Mutating a nanobody against a phage tail assembly protein

An arginine near the target's C-terminus stands out in this site, because several residues of the starting nanobody hydrogen-bond to it. The target is a phage tail assembly protein from Dyella sp. M7H15-1, possibly one domain of it, and the site is mostly helical. Every structure and effect here is a prediction, with no binding measurement behind it.

Target sequence: MWKTWFTTAAAWICCRLRARHWGCDVSDDYQKPDYIEEVDGGVVITLAAPATINGQSVQTLSMREPCGRDLKAAQNAKGTDADKEFRLFANLLECTPADVEELTLRNLRRVQEAFKFFRGSDQSE

Starting nanobody: QVQLVESGGGLVQPGRSLRLSCAASGYSLFLSWVAWYRQAPGKQRELVASIFSEFYIDYADSVKGRFTISRDNGKNTVYLQMNSLKPEDTAVYYCNVADYGYWGQGTQVTVSS

Predicted starting complex, target first:
Amino acid sequence: MWKTWFTTAAAWICCRLRARHWGCDVSDDYQKPDYIEEVDGGVVITLAAPATINGQSVQTLSMREPCGRDLKAAQNAKGTDADKEFRLFANLLECTPADVEELTLRNLRRVQEAFKFFRGSDQSE
Amino acid sequence: QVQLVESGGGLVQPGRSLRLSCAASGYSLFLSWVAWYRQAPGKQRELVASIFSEFYIDYADSVKGRFTISRDNGKNTVYLQMNSLKPEDTAVYYCNVADYGYWGQGTQVTVSS
């Protein structure tokens, strides 16, 4: 059903039978993962396994809400694209790039999904 | 204005390879979810592969091991290398920046003898 949406004023849709054009997707009711909790100024991420951050074993990470300056700083950082990704997350998590590099891939994916929540997951009204 | 332009499609024999390109303008693909979808006539559009970074890449089971997605941020372009093509890979292939609804116009891939 249904077509169009992308955008209506508050914007969304996409389809359990979508695809199409507009495509879609479409659901404005993006479901954030259950390990992400919104808080004032950011999100708290529950990790799949404990990680060491700033010398401490933690089960959660706090990510502040990113802004355009954070993305610009990451784009301008030196190194490979991986180095830029790790520096971005280190800044948002208030830790070191080395701490981010040592995350298991399961935990890193949770960090990436939290960033996705702010960047690409449209929750606009 | 955001534009996504797919290219690289064509007619090829089974077992051959093609490389598709998706070039973006007006939007940086760096640290964005970019995906390739395909749609065969009469079928629903399906996800083929997606990339956020070299640490977050996913493939549909039907293409795993044969297709490779990659990104060149210097050219603001995402690629799909398609090896060992089969007739069932015949479709229009679309590039998408996930969850924003930005789509290209598509490029036709036809695999037939």

Numbering runs sequentially along each chain, not by an antibody scheme. The arginine is target R119, met by binder Y27, L31, S32 and Y100. In CDR1, binder F30 lies against target A74, Q75, D81 and K84. In CDR2, binder F52 rests on target F89, Q112 and F115, with F55 and Y56 covering neighbouring helical surface. All mutations are in the binder, and each candidate is made from and compared with the current lead, initially the starting nanobody.

(1) W33D + D99R + Y100N is predicted to bind more tightly. In CDR1, W33 lies against target Q112 and K116, whereas D33 gives up Q112 and forms a salt bridge with K116. In CDR3, D99 only grazes the target, but the longer R99 reaches target Y30 and G120 and hydrogen-bonds to the F117 backbone. N100 keeps the bond to the R119 backbone, adds one to target D122 and touches Q123. The pose shifts, and binder S32 loses its bond to R119. Better pairing of polar groups probably helps, though no single mutation can be credited. This candidate becomes the current lead.

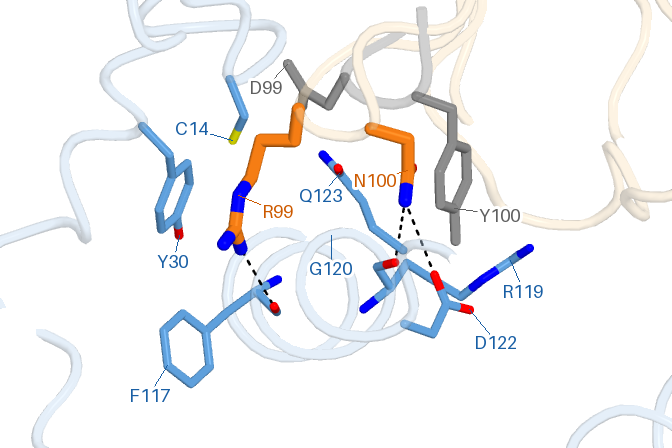
D99R and Y100N near target Y30, F117, R119 and D122, with old side chains gray, new ones orange and target residues blue. Throughout, dashed lines are the polar contacts of just the one model drawn; the text follows the consensus of the predictions, so the two can differ.

(2) S28T + A98P + R99D + G101D is inferior by the score. Aspartate at 99 keeps contact with target G120 but loses Y30 and the F117 backbone, plausibly because it is short and cannot donate a hydrogen bond. In this shifted pose, T28 misses the bond that S28 makes to target Q75, and binder F52 leaves target F89. P98 and D101 offer almost no contact in return.

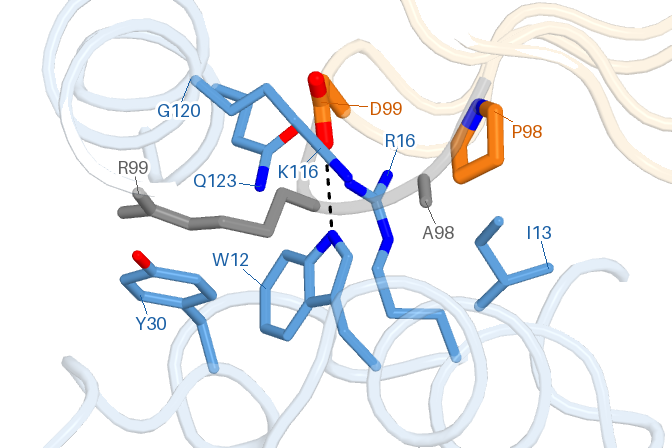
R99D and A98P with target R16, Y30, K116 and G120.

(3) D33W + E54A + Y56G + R99Y gives a large predicted loss. No reliable pose emerges, so only the old contacts can guide us. The mutations remove the salt bridge to target K116, the arginine that bonds to the F117 backbone, and the CDR2 tyrosine that covers target R109, Q112, E113 and K116. Binder E54 has little contact to lose.

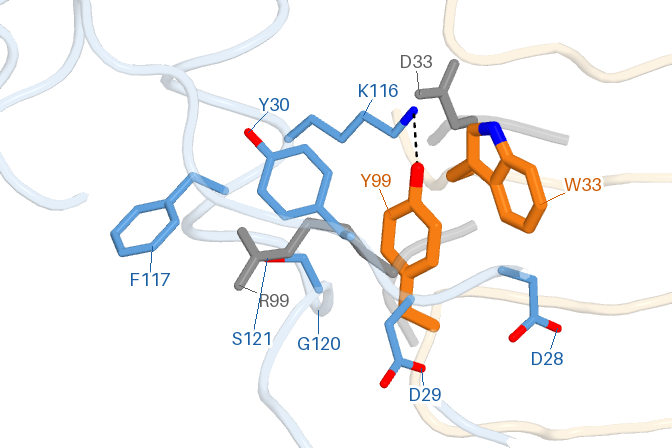
R99Y and D33W with target Y30, K116, F117 and G120.

(4) F30M + A35P + Y56L is far inferior by the score. M30 still touches target Q75 and K84 but lacks the ring's contacts with L71 and A74. L56 keeps target R109 and Q112, loses K116 and has no hydroxyl to bond with E113. P35 makes no contact, though proline could disturb the fold. A new salt bridge from binder D58 to target R109 does not make up the difference.

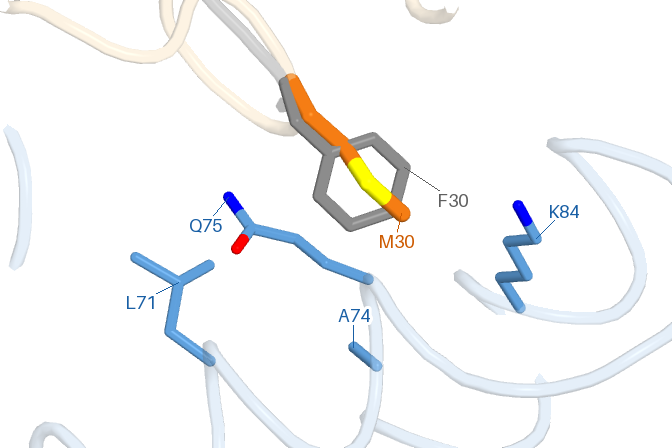
F30M with target L71, A74, Q75 and K84.

(5) Y27Q + F30Y + S50N + S53W is predicted to bind much more weakly. The complex cannot be modelled with confidence. In the current lead, the small S53 of CDR2 hydrogen-bonds to target E85 and Q112, so a tryptophan there may both break bonds and crowd the interface. The ring of binder Y27 against target R119 is also removed, leaving the cause uncertain.

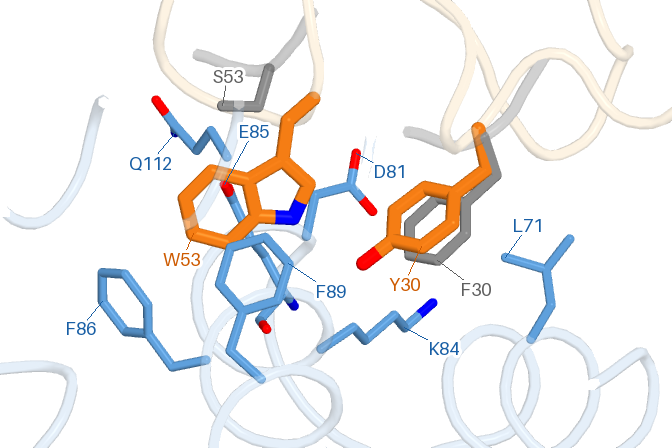
F30Y and S53W laid onto the current lead's pose, near target L71, K84, E85 and Q112.

(6) S50D + F55Q brings a large predicted loss. F55 in CDR2 sits on target A82 and F86, while the polar Q55 leaves this greasy patch and merely brushes R109. As the pose moves, binder F52 loses target F89 and binder S53 loses its bond to E85. Position 50 has no steady contact before or after, so the uncovered hydrophobic patch is the more visible explanation.

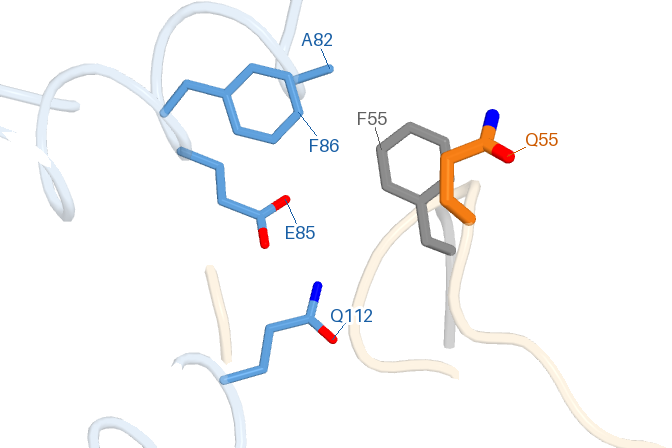
F55Q with target A82, E85, F86 and Q112.

(7) F30Y + S50R is predicted to bind more weakly. The binder's new tyrosine keeps the contacts with target L71, A74 and Q75 and the backbone bond to R119, but loses K84, and its hydroxyl finds no partner. R50 does not engage the target. These small contact changes do not show which mutation is responsible.

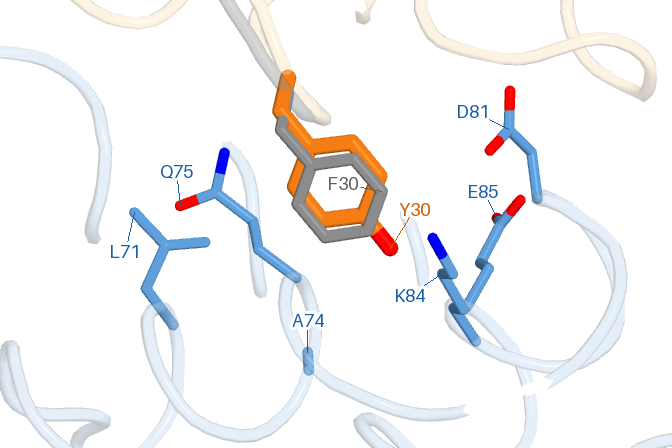
F30Y with target L71, A74, Q75 and K84.

(8) L31R + D33E + A98M is far inferior by the score. It yields no trustworthy pose. In the current lead, L31 of CDR1 fits against target E85 and F115, a space that may not take a long, charged arginine. E33 preserves the negative charge but lengthens the side chain, and whether it could still pair with target K116 is unknown.

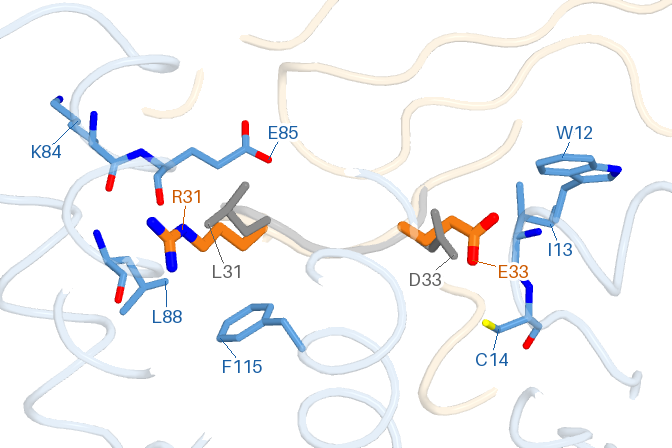
L31R and D33E laid onto the current lead's pose, near target K84, E85, L88 and F115.

(9) Y27N + R99K gives a predicted loss. Y27 lies against target R119 and hydrogen-bonds to it, whereas the short N27 reaches nothing. K99 keeps the positive charge and touches target Y30, yet loses G120 and the F117 backbone bond. This suggests that arginine's broad guanidinium group supplies more than charge. Binder S32 regains its bond to R119, but binder F30 slips off target L71.

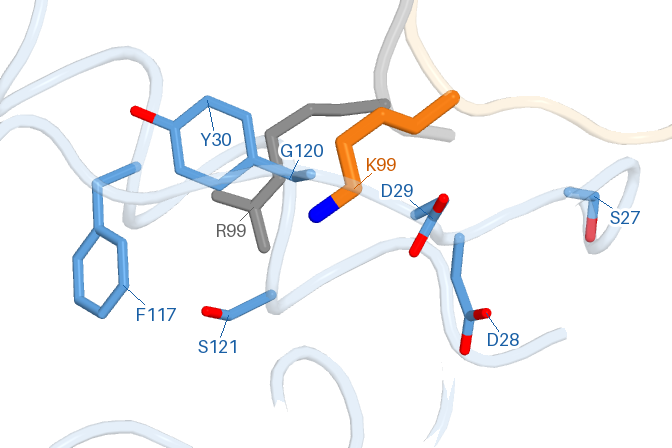
R99K with target Y30, F117 and G120.

(10) S50D + D58Y is inferior by the score. Neither CDR2 position has steady target contact before or after, so the effect appears indirect. The pose shifts, separating binder F52 from target F89 and binder R99 from target Y30. Candidate 6 shares S50D and also loses the F89 contact, which casts suspicion on that mutation without isolating it.

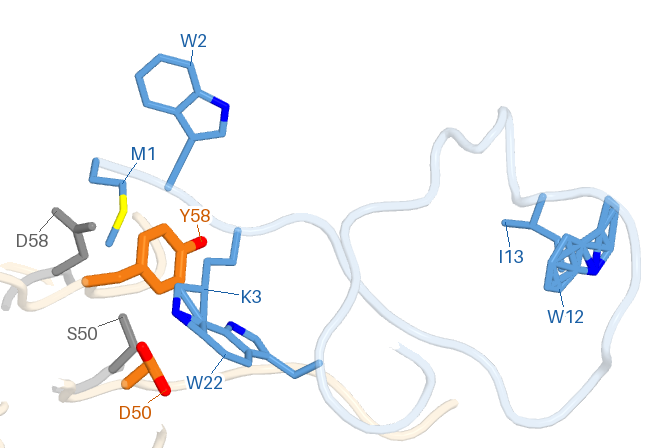
D58Y and S50D with target M1, W2, W12 and I13.

(11) D33N + F52S + Y56R is predicted to bind far more weakly. No dependable pose is found. N33 lacks the charge for a salt bridge with target K116, and S52 is probably too small to cover F89 and F115. R56 replaces a well-seated ring with a positive charge where target R109 and K116 could repel it.

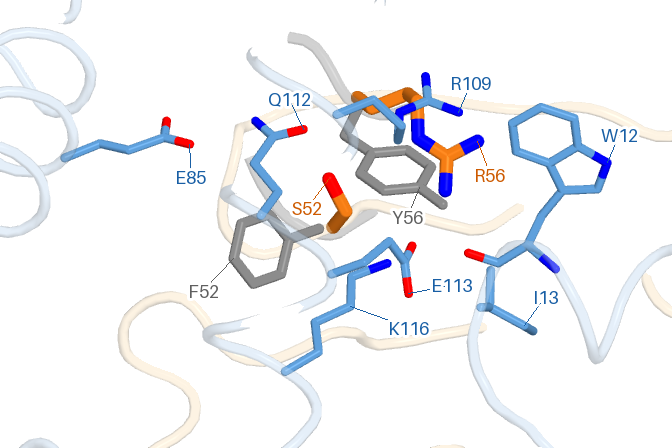
Y56R and F52S laid onto the current lead's pose, near target R109, Q112, E113 and K116.

(12) D33W + E54S + R99Y produces a large predicted loss. W33 touches target K116 but cannot form the salt bridge. Y99 keeps target Y30 and hydrogen-bonds to K116, while giving up G120 and the F117 backbone. S54 makes no contact, and target F89 passes from binder F52 to L31. Since Y56 is retained here, its removal is not needed for a loss like that of candidate 3.

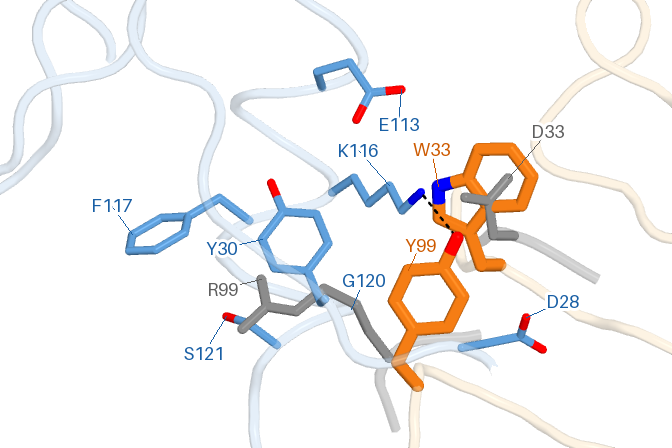
R99Y and D33W with target Y30, E113, K116 and F117.

(13) R99Y + N100Y is predicted to bind more weakly. Y99 again touches target Y30 without reaching G120 or the F117 backbone. Y100 keeps the bond to the R119 backbone and lies against R119 and Q123, but drops the bond to D122. On this polar stretch of the target, added ring surface seems a poor trade for hydrogen bonds.

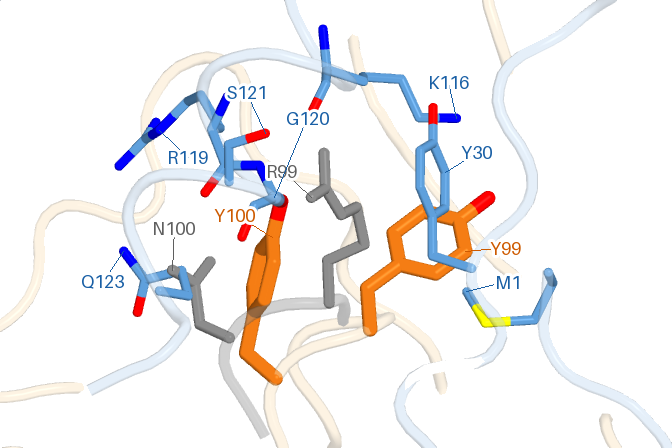
R99Y and N100Y with target Y30, R119, G120 and Q123.

(14) L31G + D58E + G101L is far inferior by the score. The binder's placement becomes uncertain. Of these positions, only 31 has steady contacts in the current lead. Glycine removes the side chain that meets target E85 and F115, and may loosen the CDR1 backbone that bonds to R119. With candidate 8, this points to a need for leucine's hydrophobic bulk, though neither tests it alone.

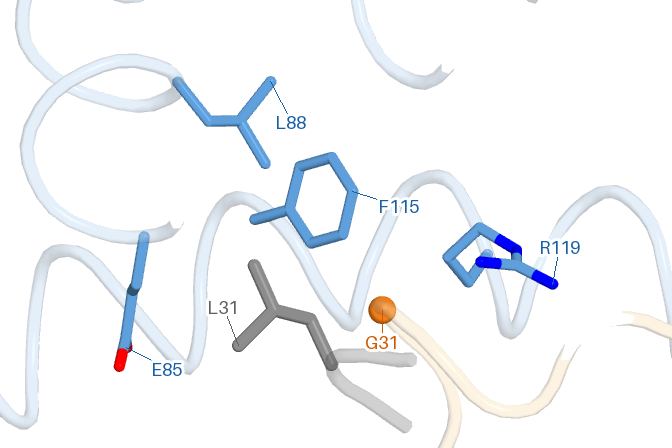
L31G with target E85, L88, F115 and R119.

(15) Y27K + F55L gives a predicted gain. K27 gives up the tyrosine's contacts with target R119 and sits close to its like charge, but forms a salt bridge with D122. L55 still covers target A82 and F86, and adds a backbone hydrogen bond to R109. Set beside F55Q, this suggests that position 55 needs hydrophobicity more than a ring. In the shifted pose, binder S32 bonds to R119 and binder S53 lets go of Q112. Both mutations enter the current lead.

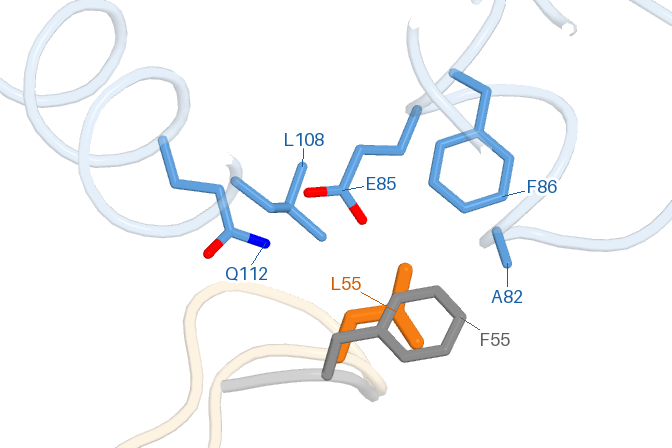
F55L with target A82, E85, F86 and L108.

(16) S28T + S32A + A98K + G101N is superior by the score. T28 keeps the bond to target Q75, unlike in candidate 2, and adds a backbone bond to R119. A32 loses the serine's bond to R119, while K98 and N101 make no steady contact. Binder L55 loses its bond to R109. Binder K27 no longer crowds the charge of R119 and now bonds to the D122 backbone. A better-seated CDR1 may be the reason, but the contacts do not settle it. All four mutations are carried forward.

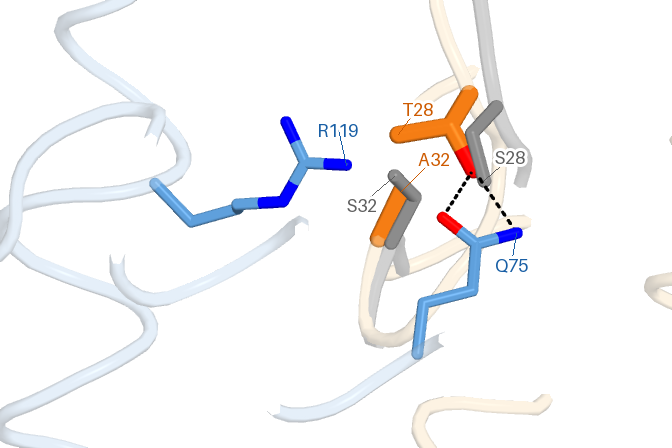
S28T and S32A with target Q75 and R119.

(17) K27Y + E54P + R99E is predicted to bind more weakly. Y27 recovers its contacts with target R119 at the cost of the D122 bond, and P54 settles against target D81. E99 touches K116 and R119 but loses target Y30, G120 and the bonds that R99 now makes to the K116 and F117 backbone. A carboxylate cannot donate to backbone carbonyls, which may outweigh its attraction to the nearby positive charges. Binder Y56 also loses target K116.

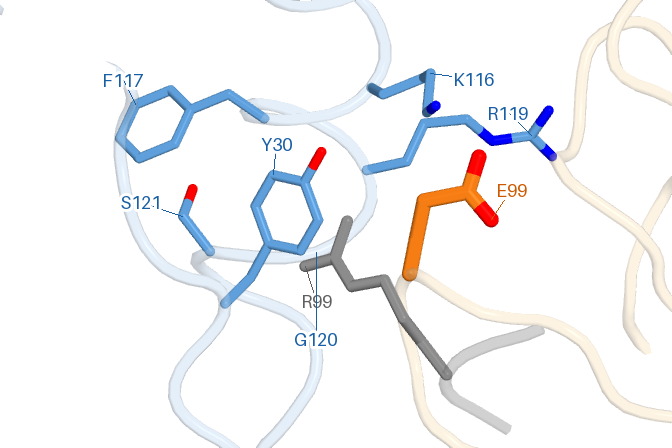
R99E with target Y30, K116, F117 and R119.

The best design overall is candidate 16, which is far superior to the start by the score and has a confidently predicted interface. It carries Y27K + S28T + S32A + W33D + F55L + A98K + D99R + Y100N + G101N.

Final nanobody: QVQLVESGGGLVQPGRSLRLSCAASGKTLFLADVAWYRQAPGKQRELVASIFSELYIDYADSVKGRFTISRDNGKNTVYLQMNSLKPEDTAVYYCNVKRNNYWGQGTQVTVSS

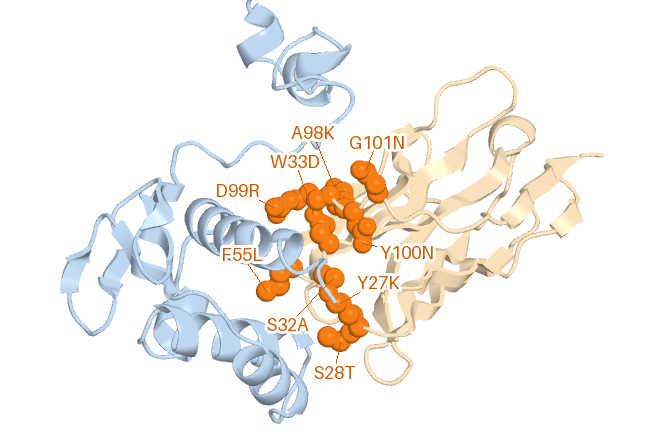
The whole final complex, with the target pale blue, the binder pale orange and side chains that differ from the start as orange spheres.

The predictions favor a hydrophobic centre with well-matched polar groups around it, although every mutation is judged in company with others. At the centre, they favor binder F30 against target A74, Q75 and K84, L31 against F115, F52 against F89 and F115, and a hydrophobic residue such as leucine at 55 over A82 and F86. Binder Y56 supplies both a ring and a hydroxyl for target E113.

Around this, they favor aspartate at 33 for target K116, a small hydroxyl at 53 for E85, and arginine at 99 for target Y30 and the K116 and F117 backbone. The CDR1 backbone holds target R119, with T28 bonding to Q75, K27 reaching D122 and framework N73 meeting D81. Binder N100 is retained but shows no steady contact in the final model.

The predictions disfavor candidates that shrink the central side chains, put polar or charged groups at 31, 52 or 55, or replace D33 or R99, even with a similar residue. Position 50 also calls for caution despite its lack of direct contact, since every candidate that replaces its serine is a predicted loss.